The target is an Lrp/AsnC family transcriptional regulator from Thermoprotei, and the sequence used here may be one domain of it. Proteins of this family control genes in bacteria and archaea.

Target sequence: MEAVLLINCIPGKEDEISQKLRTLPWVKVVYLVYGTYDIVVVIDVPTRDDLRTLVTKHIRGINGILSTTTLLVYERYEGLSV

The binder is a nanobody, a single antibody domain that usually grips its target with three loops, CDR1, CDR2 and CDR3.

Starting design: EVQLVESGGGLVRAGGSLRLSCAASLRSSSLEILLMGWFRQDPGKEREFVAAIGLDLVGTSYPDSVKGRFTISKDNARNAVYLQMNNLKPEDTAVYYCAVLVYNDRTELNDYYWGQGTQVTVSS

Structure prediction before any mutation:
């Protein structure tokens, strides 16, 4: 199952946190973004229980994360640009 | 609170193989091992991620530089992990540090604990 995490963190820790996120199993990509959120993570996990474990201990346990918001993906379409 | 025992490493010619081992033990019931793996470091450079395997979840992670050549595996009974390194290249020469990601349920934070390091030297 695919999920997107929206992360806010302590200012200045974005790169440190992103490097830690990249090493986690099932993390597909980590984006550092401008705007309301600081980091966006795309995750593909086998089960909902695995998602909960990854988010609660592995991700939220990283020092400097202030909040996470989990968006469960129900459908994804690839762009058709070549 | 966290004890690491590392073994393996050494000198090998390019194209050869080595196997690293790391075993971890915890001295506190508030701690849980989430993930184990290796980082490596050249002198004067930052540590580079090499491999990780989840202990509380099923999954592995590798950078592109080692995919297909390195394989991490675990022995849950011993809290031990093994890194099989095949088709070694001179670029793989580094000190390899066992890394253990530990969750503390009192603080609700995780952090890495590091081994002493094991030299791997690949000669051409």
């Amino acid at each position: 199952m695919e999920a997107v995490l929206l992360i806010n963190c302590i200012p200045g820790k974005e790169d440190e946190i992103s490097q830690k996120l990249r090493t986690l199993p099932w993390v597909k990509v980590v984006y550092l973004v401008y705007g309301t959120y600081d980091i966006v993570v795309v995750i593909d996990v086998p089960t909902r229980d695995d998602l909960r474990t990854l988010v609660t201990k592995h991700i939220r346990g990283i020092n400097g994360i202030l909040s996470t918001t989990t968006l469960l993906v129900y459908e994804r379409y690839e762009g058709l640009s070549v | 609170e966290v004890q690491l025992v590392e073994s393996g490493g050494g000198l090998v010619r390019a194209g050869g193989s080595l196997r690293l081992s790391c075993a971890a033990s915890l001295r506190s019931s508030s701690l849980e091992i989430l993930l184990m793996g290796w980082f490596r470091q050249d002198p004067g450079k930052e540590r580079e991620f090499v491999a990780a395997i989840g202990l509380d979840l099923v999954g592995t992670s590798y950078p592109d530089s080692v995919k297909g050549r390195f394989t991490i595996s675990k022995d849950n009974a011993r809290n031990a992990v093994y890194l099989q390194m095949n088709n070694l290249k001179p670029e793989d020469t580094a000190v390899y540090y066992c890394a253990v990601l530990v969750y503390n349920d009192r603080t609700e934070l995780n952090d890495y604990y590091w081994g002493q390091g094991t030299q791997v030297t690949v000669s051409s």

Every structure and every binding effect described here comes from computation; none has been measured. Residues are numbered sequentially along each chain, not by an antibody scheme.

The starting design sits on a surface made of two stretches of the target: Gln19 to Trp26, and Asp50 to Asn63, with Pro46 close by. In CDR1, the binder's Glu32 forms a salt bridge with target Lys57, Leu34 rests against Lys57 and His58, and Leu35 meets Pro25. In CDR2, Asp56 hydrogen-bonds to His58, while Leu57 lies among Pro25, Trp26, Leu54 and His58. In CDR3, Tyr103 lies on Lys57, Asn110 bonds to the target's backbone, and Tyr112 hydrogen-bonds to Thr23.

## N110S in CDR3

What happens if Asn110 becomes the smaller serine? The asparagine side chain hydrogen-bonds to the backbone of target Lys57 and His58, and its own backbone pairs with that of Gly61.

The predicted effect is strongly negative, so the starting design stands. Ser110 keeps the backbone pairing, but its side chain now bonds to the backbone of Gly61 instead of Lys57 and His58. A likely reason is that serine is too short to replace both lost bonds.

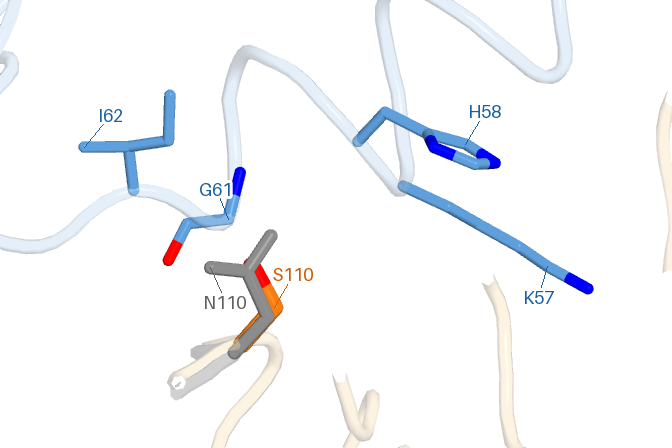
N110S, with the old side chain in gray, the new one in orange, and target residues Lys57, His58, Gly61 and Ile62 in blue. Here and below, any dashes link polar atoms that lie close in one sampled model; the text counts only contacts that most of the models share.

## L101Y + N110S in CDR3

Does the same serine fare differently if Leu101, also in CDR3, becomes tyrosine? Leu101 makes only slight contact with target Leu24 and His58.

This pair scores above the starting design and becomes the best design so far. Tyr101 lies against Leu24 and His58, and its side chain hydrogen-bonds to the backbone of His58. Ser110 now reaches the backbone of Lys57, and the binder's Asp111 gains a salt bridge with Lys20. Since serine alone is unfavorable, the gain depends on Tyr101, probably because it adds both an aromatic surface and a polar group.

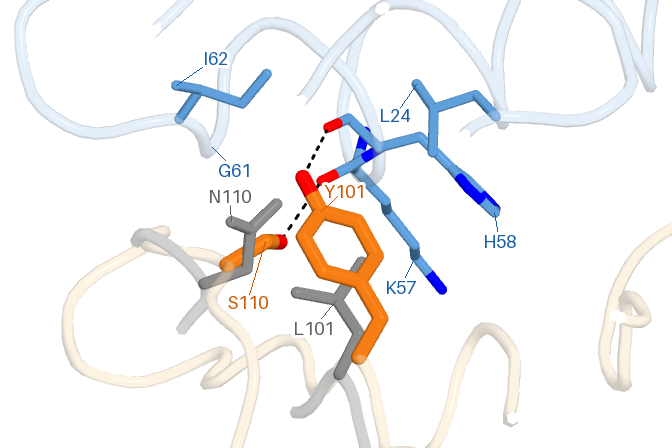
N110S and L101Y, with target residues Leu24, Lys57, His58, Gly61 and Ile62.

## S110E + D111F in CDR3

Can CDR3 take a glutamate at 110 and a phenylalanine at 111? Ser110 bonds to the backbone of Lys57 and Gly61, and Asp111 holds its salt bridge with Lys20.

The pair is computed to be highly unfavorable, and neither substitution is kept. The model no longer places the binder with confidence, so there are no new contacts to read. Phenylalanine has no charge to offer Lys20, which may contribute, but the two changes are not separated here.

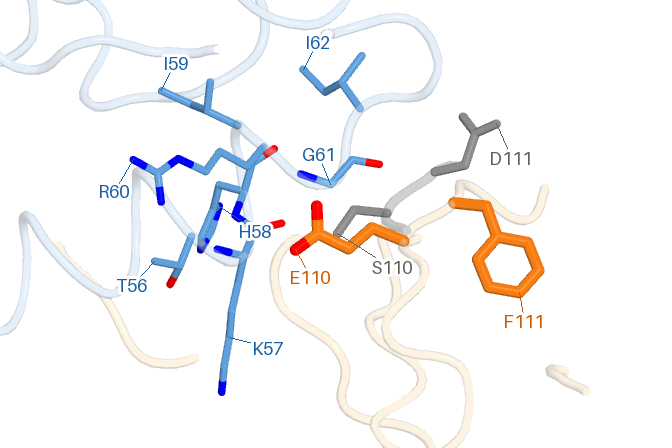
S110E and D111F laid onto the earlier design's pose, with target residues Thr56, Lys57, His58, Ile59, Arg60, Gly61 and Ile62.

## L57F in CDR2

Would a larger, aromatic side chain suit position 57? Leu57 sits at the center of the CDR2 contact, touching target Trp26, Asp50, Thr53, Leu54 and His58.

The design with Phe57 scores far below the best design so far, which keeps its leucine. The ring touches Pro25, Trp26, Thr53 and His58, but contact with Asp50 and Leu54 is gone. Phenylalanine is perhaps too bulky for the space that leucine fills.

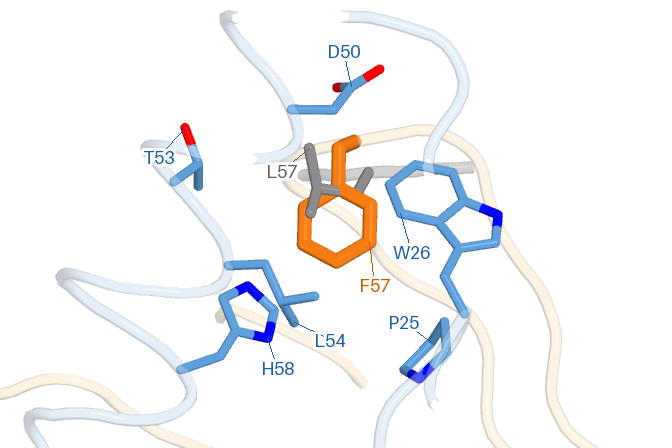
L57F, with target residues Pro25, Trp26, Asp50, Thr53, Leu54 and His58.

## E32S + L35F + G59A in CDR1 and CDR2

What if three positions change together? Glu32 has its salt bridge with Lys57, Leu35 touches only Pro25, and Gly59 has slight contact with Pro25 and Trp26.

The predicted effect is positive, and all three substitutions are carried forward. Ser32 makes no lasting contact, so the salt bridge is lost. Phe35, however, spreads over Leu24, Pro25, Trp26 and His58, and Ala59 meets Trp26 and Pro46. The added nonpolar contact probably outweighs the lost charge pair, though the trial cannot divide the credit.

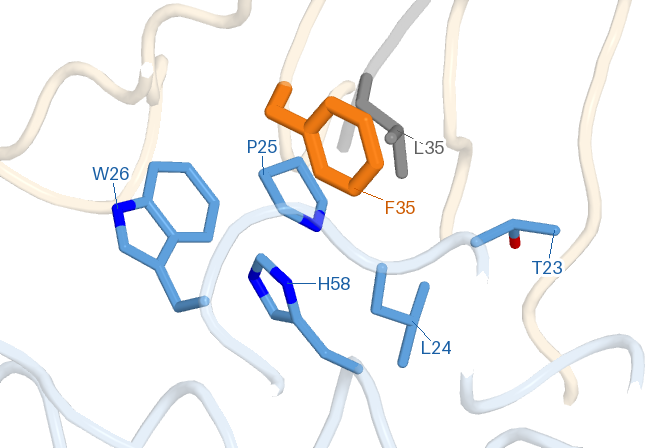
L35F, with target residues Thr23, Leu24, Pro25, Trp26 and His58.

## G54S in CDR2

Is there room for a small polar side chain at position 54? Gly54 makes only slight contact with target Trp26.

There is a large predicted loss, and Gly54 stays. Ser54 actually gains contact with Trp26, and no other contact is recorded as lost. The contacts therefore do not explain this result.

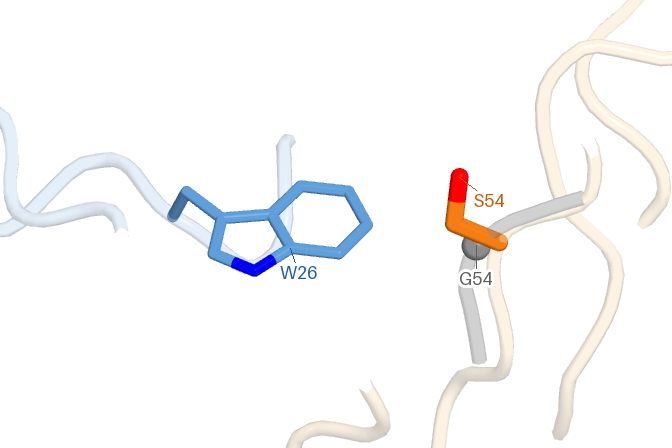
G54S, with target residue Trp26.

## L109M + S110I + Y112F in CDR3

How does CDR3 respond to three less polar or similarly greasy replacements? Leu109 touches target Asn63, Ser110 bonds to the backbone of Lys57 and Gly61, and Tyr112 lies on Lys20 and Thr23 while hydrogen-bonding to Thr23.

The trio scores far below the best design so far and is dropped. The model gives no trustworthy placement for it. Isoleucine and phenylalanine cannot make the side-chain hydrogen bonds of serine and tyrosine, a plausible cause, but the blame cannot be assigned to one position.

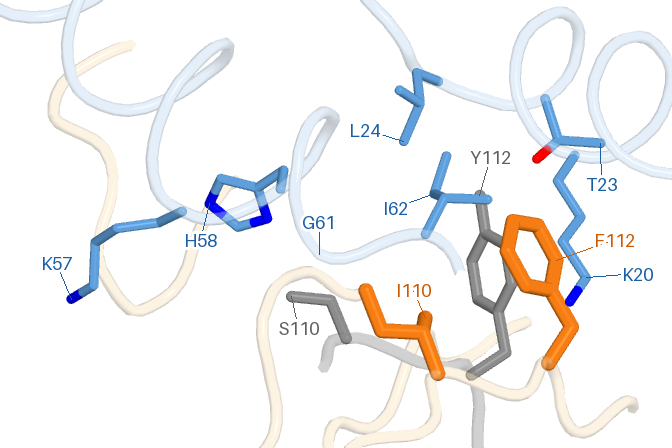
S110I and Y112F, with target residues Lys20, Thr23, Leu24, Lys57, His58, Gly61 and Ile62.

## V58H in CDR2

Does the side chain at position 58 matter when the residue's recorded contact comes from its backbone? Val58 makes a backbone hydrogen bond to target Asp50.

Histidine is computed to be favorable here, and V58H joins the best design so far. His58 of the binder keeps the same backbone bond, and its side chain has no recorded contact. Nearby, Leu57 trades Thr53 for Leu54. These small shifts do not clearly account for the gain.

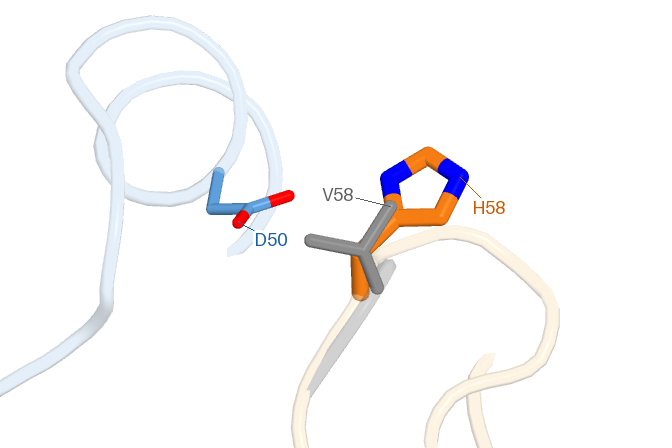
V58H, with target residue Asp50.

## F35L + Y101L + S110N in CDR1 and CDR3

What happens if three positions return to their starting residues? Phe35 covers Leu24, Pro25, Trp26 and His58 of the target; Tyr101 touches Leu24 and His58 and bonds to the latter's backbone; Ser110 bonds to the backbone of Lys57 and Gly61.

The predicted effect is strongly negative, and the best design so far is unchanged. Leu35 touches only Pro25, and Leu101 has little contact left, although Asn110 regains its bonds to the backbone of Lys57 and His58. Losing two aromatic side chains is a likely reason, but the three reversals are tested only together.

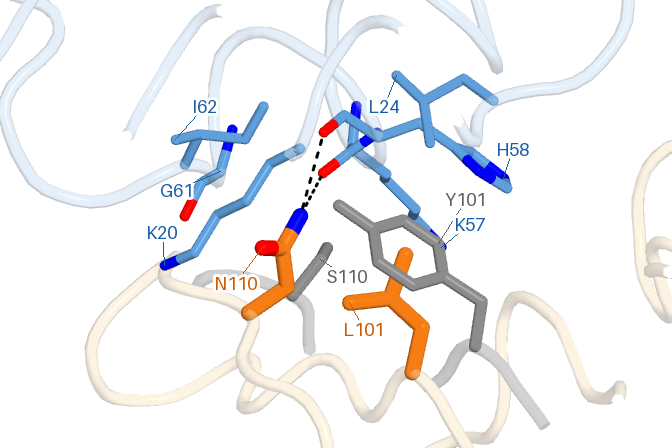
S110N and Y101L, with target residues Lys20, Leu24, Lys57, His58, Gly61 and Ile62.

## T60L + Y112T in CDR2 and CDR3

Can leucine at 60 and threonine at 112 serve as well? Thr60 makes a backbone hydrogen bond to target Trp26, and Tyr112 both touches Thr23 and hydrogen-bonds to its side chain and backbone.

This combination is computed to be highly unfavorable and is set aside. Leu60 gains contact with Trp26 and Pro46, while Thr112 bonds to the target's His58 and leaves Thr23. The binder's His58 also loses its backbone bond to Asp50. Threonine is much smaller than tyrosine, which may explain the lost hold on Thr23.

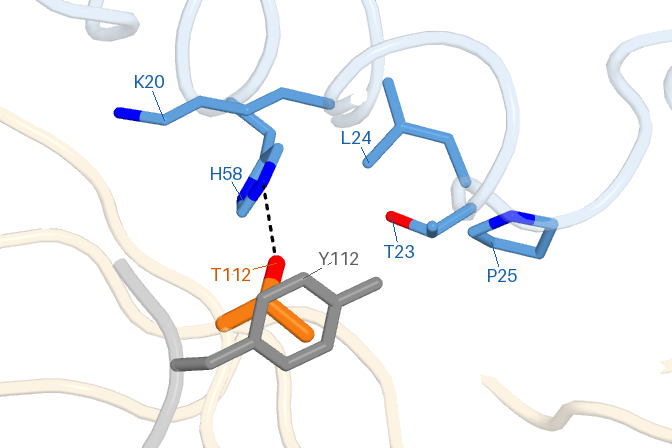
Y112T, with target residues Lys20, Thr23, Leu24, Pro25 and His58.

## L34I + F35E + T60W in CDR1 and CDR2

How do a reshaped Leu34, a charged residue at 35 and a large ring at 60 behave together? Leu34 touches target Lys57 and His58, Phe35 covers Leu24, Pro25, Trp26 and His58, and Thr60 has its backbone bond to Trp26.

The design falls far below the best design so far, which does not change. No reliable pose emerges. Glutamate puts a charge where Phe35 meets a mostly nonpolar patch, a probable problem, though the other two substitutions may share in it.

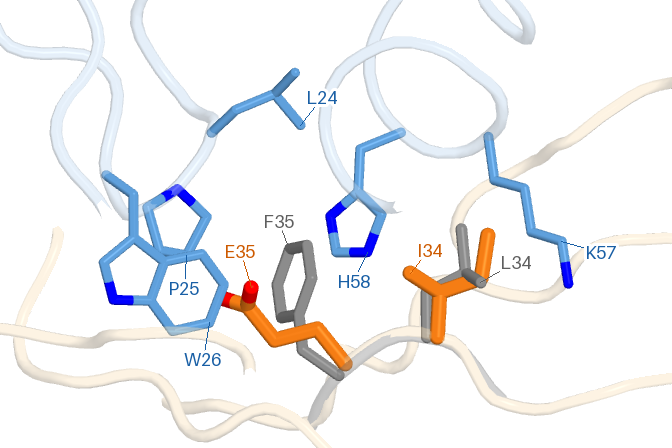
F35E and L34I laid onto the earlier design's pose, with target residues Leu24, Pro25, Trp26, Lys57 and His58.

## L34F + L57D in CDR1 and CDR2

Could phenylalanine at 34 and aspartate at 57 work as a pair? Leu34 touches Lys57 and His58, and Leu57 lies among Trp26, Asp50, Leu54 and His58 of the target.

The predicted effect is negative, and large; both leucines remain. Here too the model cannot settle on a placement. Asp57 would bring a negative charge close to the target's own Asp50, which may be part of the cause, but L34F is not tested separately.

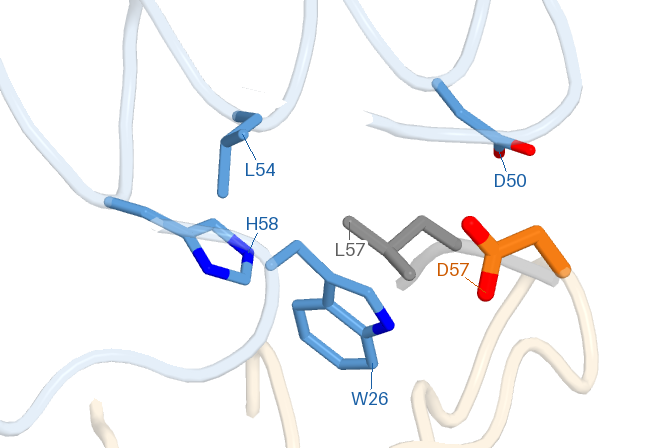
L57D laid onto the earlier design's pose, with target residues Trp26, Asp50, Leu54 and His58.

## L57M + Y112F in CDR2 and CDR3

Are gentler replacements tolerated at these two positions? Leu57 contacts Trp26, Asp50, Leu54 and His58, while Tyr112 touches Thr23 and hydrogen-bonds to it.

The pair scores below the best design so far, by a clear but not extreme margin, and is not kept. Met57 loses Leu54 but reaches Val45 and Thr53. Phe112 touches Lys20, Thr23 and Leu24 without any hydrogen bond. The missing tyrosine hydroxyl is a reasonable suspect, though methionine may also contribute.

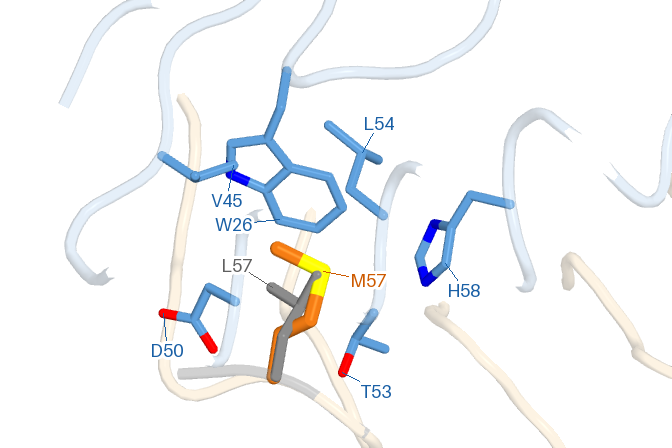
L57M, with target residues Trp26, Val45, Asp50, Thr53, Leu54 and His58.

## Y103F in CDR3

Does Tyr103 need its hydroxyl? This residue lies against target Lys57 and has no recorded hydrogen bond to the target.

The predicted effect is essentially neutral, and the tyrosine is retained. Phe103 makes the same contact with Lys57. The aromatic ring seems to be the part that matters at the interface, with the hydroxyl adding little.

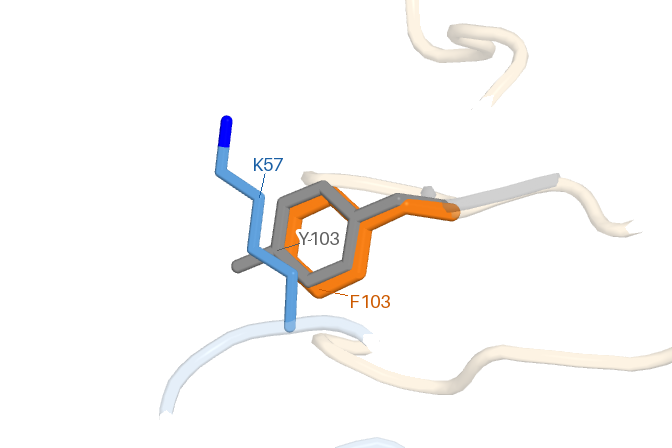
Y103F, with target residue Lys57.

## D56Y in CDR2

What does a large aromatic residue do in place of Asp56? In the best design so far, Asp56 touches target Thr53.

Tyrosine is computed to be highly unfavorable, so Asp56 stays. Tyr56 finds no stable contact with the target. Around it, Leu57 loses the target's His58, and the backbone bonds from the binder's His58 to Asp50 and from Thr60 to Trp26 disappear. Tyrosine's size probably disturbs this part of CDR2.

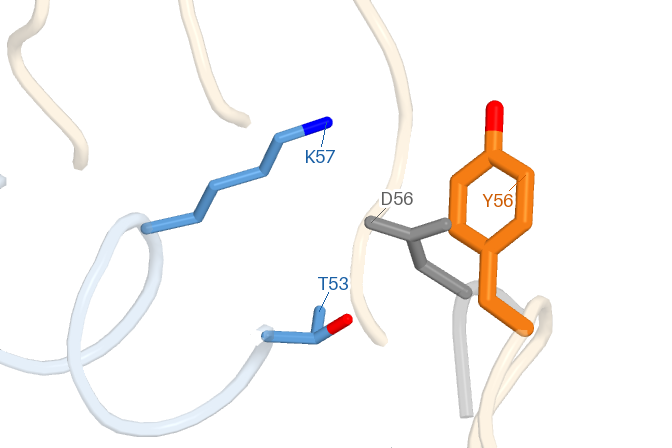
D56Y, with target residues Thr53 and Lys57.

## L109V + Y112R in CDR3

Can a shorter residue at 109 and a positive charge at 112 hold this end of CDR3? Leu109 touches Asn63, and Tyr112 contacts and hydrogen-bonds to Thr23.

The design scores far below the best design so far, and neither substitution is adopted. The model offers no dependable pose. Arginine may be repelled by the target's nearby Lys20, but L109V changes at the same time.

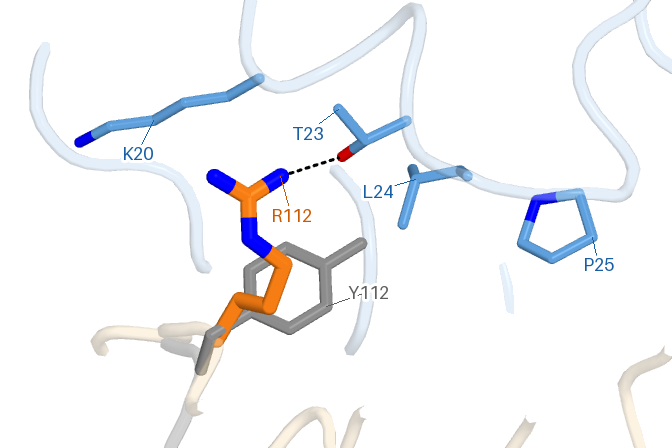
Y112R, with target residues Lys20, Thr23, Leu24 and Pro25.

## D56M + A59F + S110V in CDR2 and CDR3

What if three positions all become more nonpolar? Asp56 touches Thr53, Ala59 meets Trp26 and Pro46, and Ser110 bonds to the backbone of Lys57 and Gly61.

The predicted effect is strongly negative, leaving the best design so far as it was. Once more the placement is too uncertain to interpret. Valine cannot replace serine's side-chain hydrogen bond, one possible reason among three simultaneous changes.

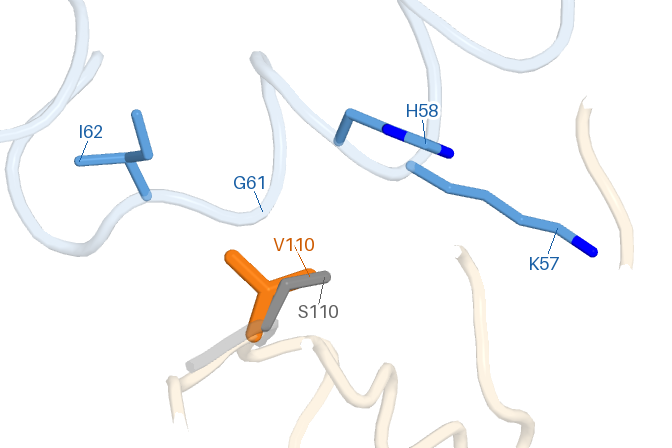
S110V laid onto the earlier design's pose, with target residues Lys57, His58, Gly61 and Ile62.

## L34Y + H58R in CDR1 and CDR2

Do a tyrosine at 34 and an arginine at 58 improve on their predecessors? Leu34 touches Lys57 and His58 of the target, and the binder's His58 makes its backbone bond to Asp50.

Together they are computed to be highly unfavorable, and neither is carried forward. Tyr34 touches the same two residues as before, but Arg58 has no stable contact. Thr60 loses its backbone bond to Trp26, and Tyr103 and Ser110 lose their contacts with Lys57. The wider disruption fits the result, but does not show which substitution causes it.

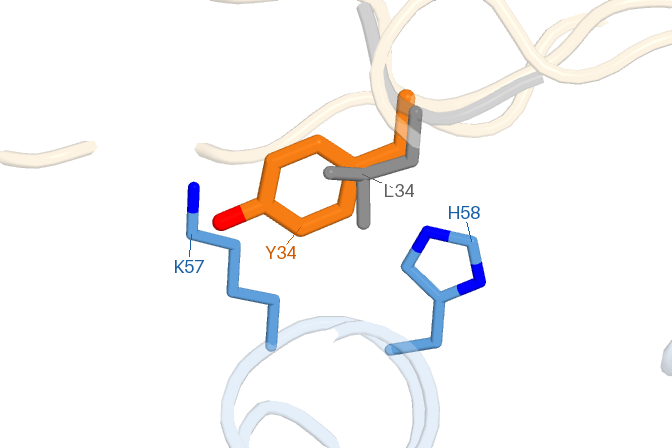
L34Y, with target residues Lys57 and His58.

## S110E in CDR3

How does glutamate at 110 behave on its own? Ser110 bonds through its side chain to the backbone of Lys57, and through its own backbone to Gly61.

The design with Glu110 scores far below the best design so far, which keeps its serine. The new residue touches His58 and Gly61 and makes a backbone bond to Lys20, but both earlier bonds are gone. Tyr101 also loses its bond to and contact with His58, and Tyr103 leaves Lys57. Glutamate's larger side chain probably displaces the loop.

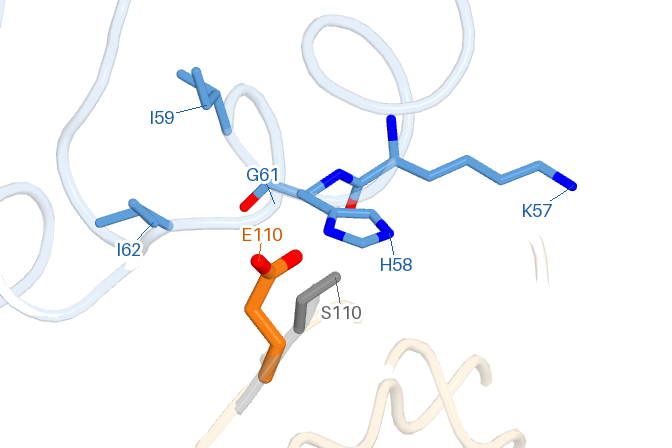
S110E, with target residues Lys57, His58, Ile59, Gly61 and Ile62.

## The overall best design

The best design overall carries E32S + L35F + V58H + G59A + L101Y + N110S, and is predicted to be far better than the starting design.

Final design: EVQLVESGGGLVRAGGSLRLSCAASLRSSSLSILFMGWFRQDPGKEREFVAAIGLDLHATSYPDSVKGRFTISKDNARNAVYLQMNNLKPEDTAVYYCAVYVYNDRTELSDYYWGQGTQVTVSS

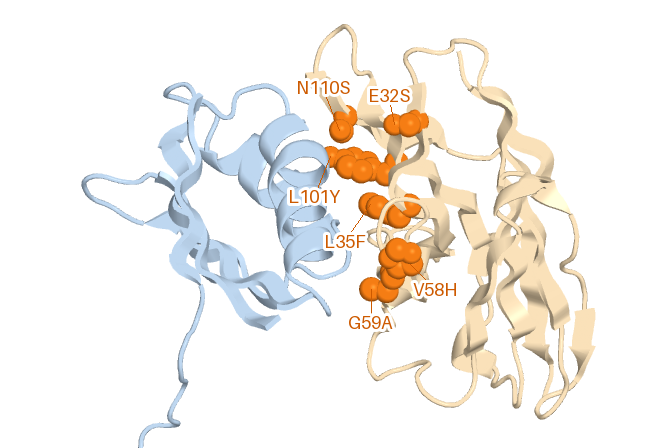
The whole final complex, with the target in pale blue, the binder in pale orange, and the side chains that differ from the start as orange spheres.

## What this target wants from a binder

The predictions favor nonpolar and aromatic side chains over the patch around Leu24, Pro25 and Trp26. Phe35 and Ala59 cover it in the best design, though they arrived together with E32S. Leucine is the preferred residue at 57: phenylalanine alone is strongly unfavorable, while methionine and aspartate fail only in combinations.

Along Lys57, His58 and Gly61, CDR3 does best with Tyr101 beside Ser110. Serine is predicted to help only once that tyrosine is present, and whether asparagine would match it there is not tested separately. Glutamate at 110 is best avoided; isoleucine and valine also look poor, but only within larger changes. At 103, tyrosine and phenylalanine are equally acceptable.

Tyr112 appears valuable for combining an aromatic ring with hydrogen bonds to Thr23. Every replacement tried there scores lower, though always alongside another change. Keeping Asp111 near Lys20 also makes sense for its charge, with the same caution.

In CDR2, the predictions favor keeping Gly54 and avoiding tyrosine at 56. They prefer histidine to valine at 58, for reasons the contacts leave open. The broader lesson is to fill the nonpolar patch without crowding it, and to preserve the hydrogen bonds that hold CDR3 in place.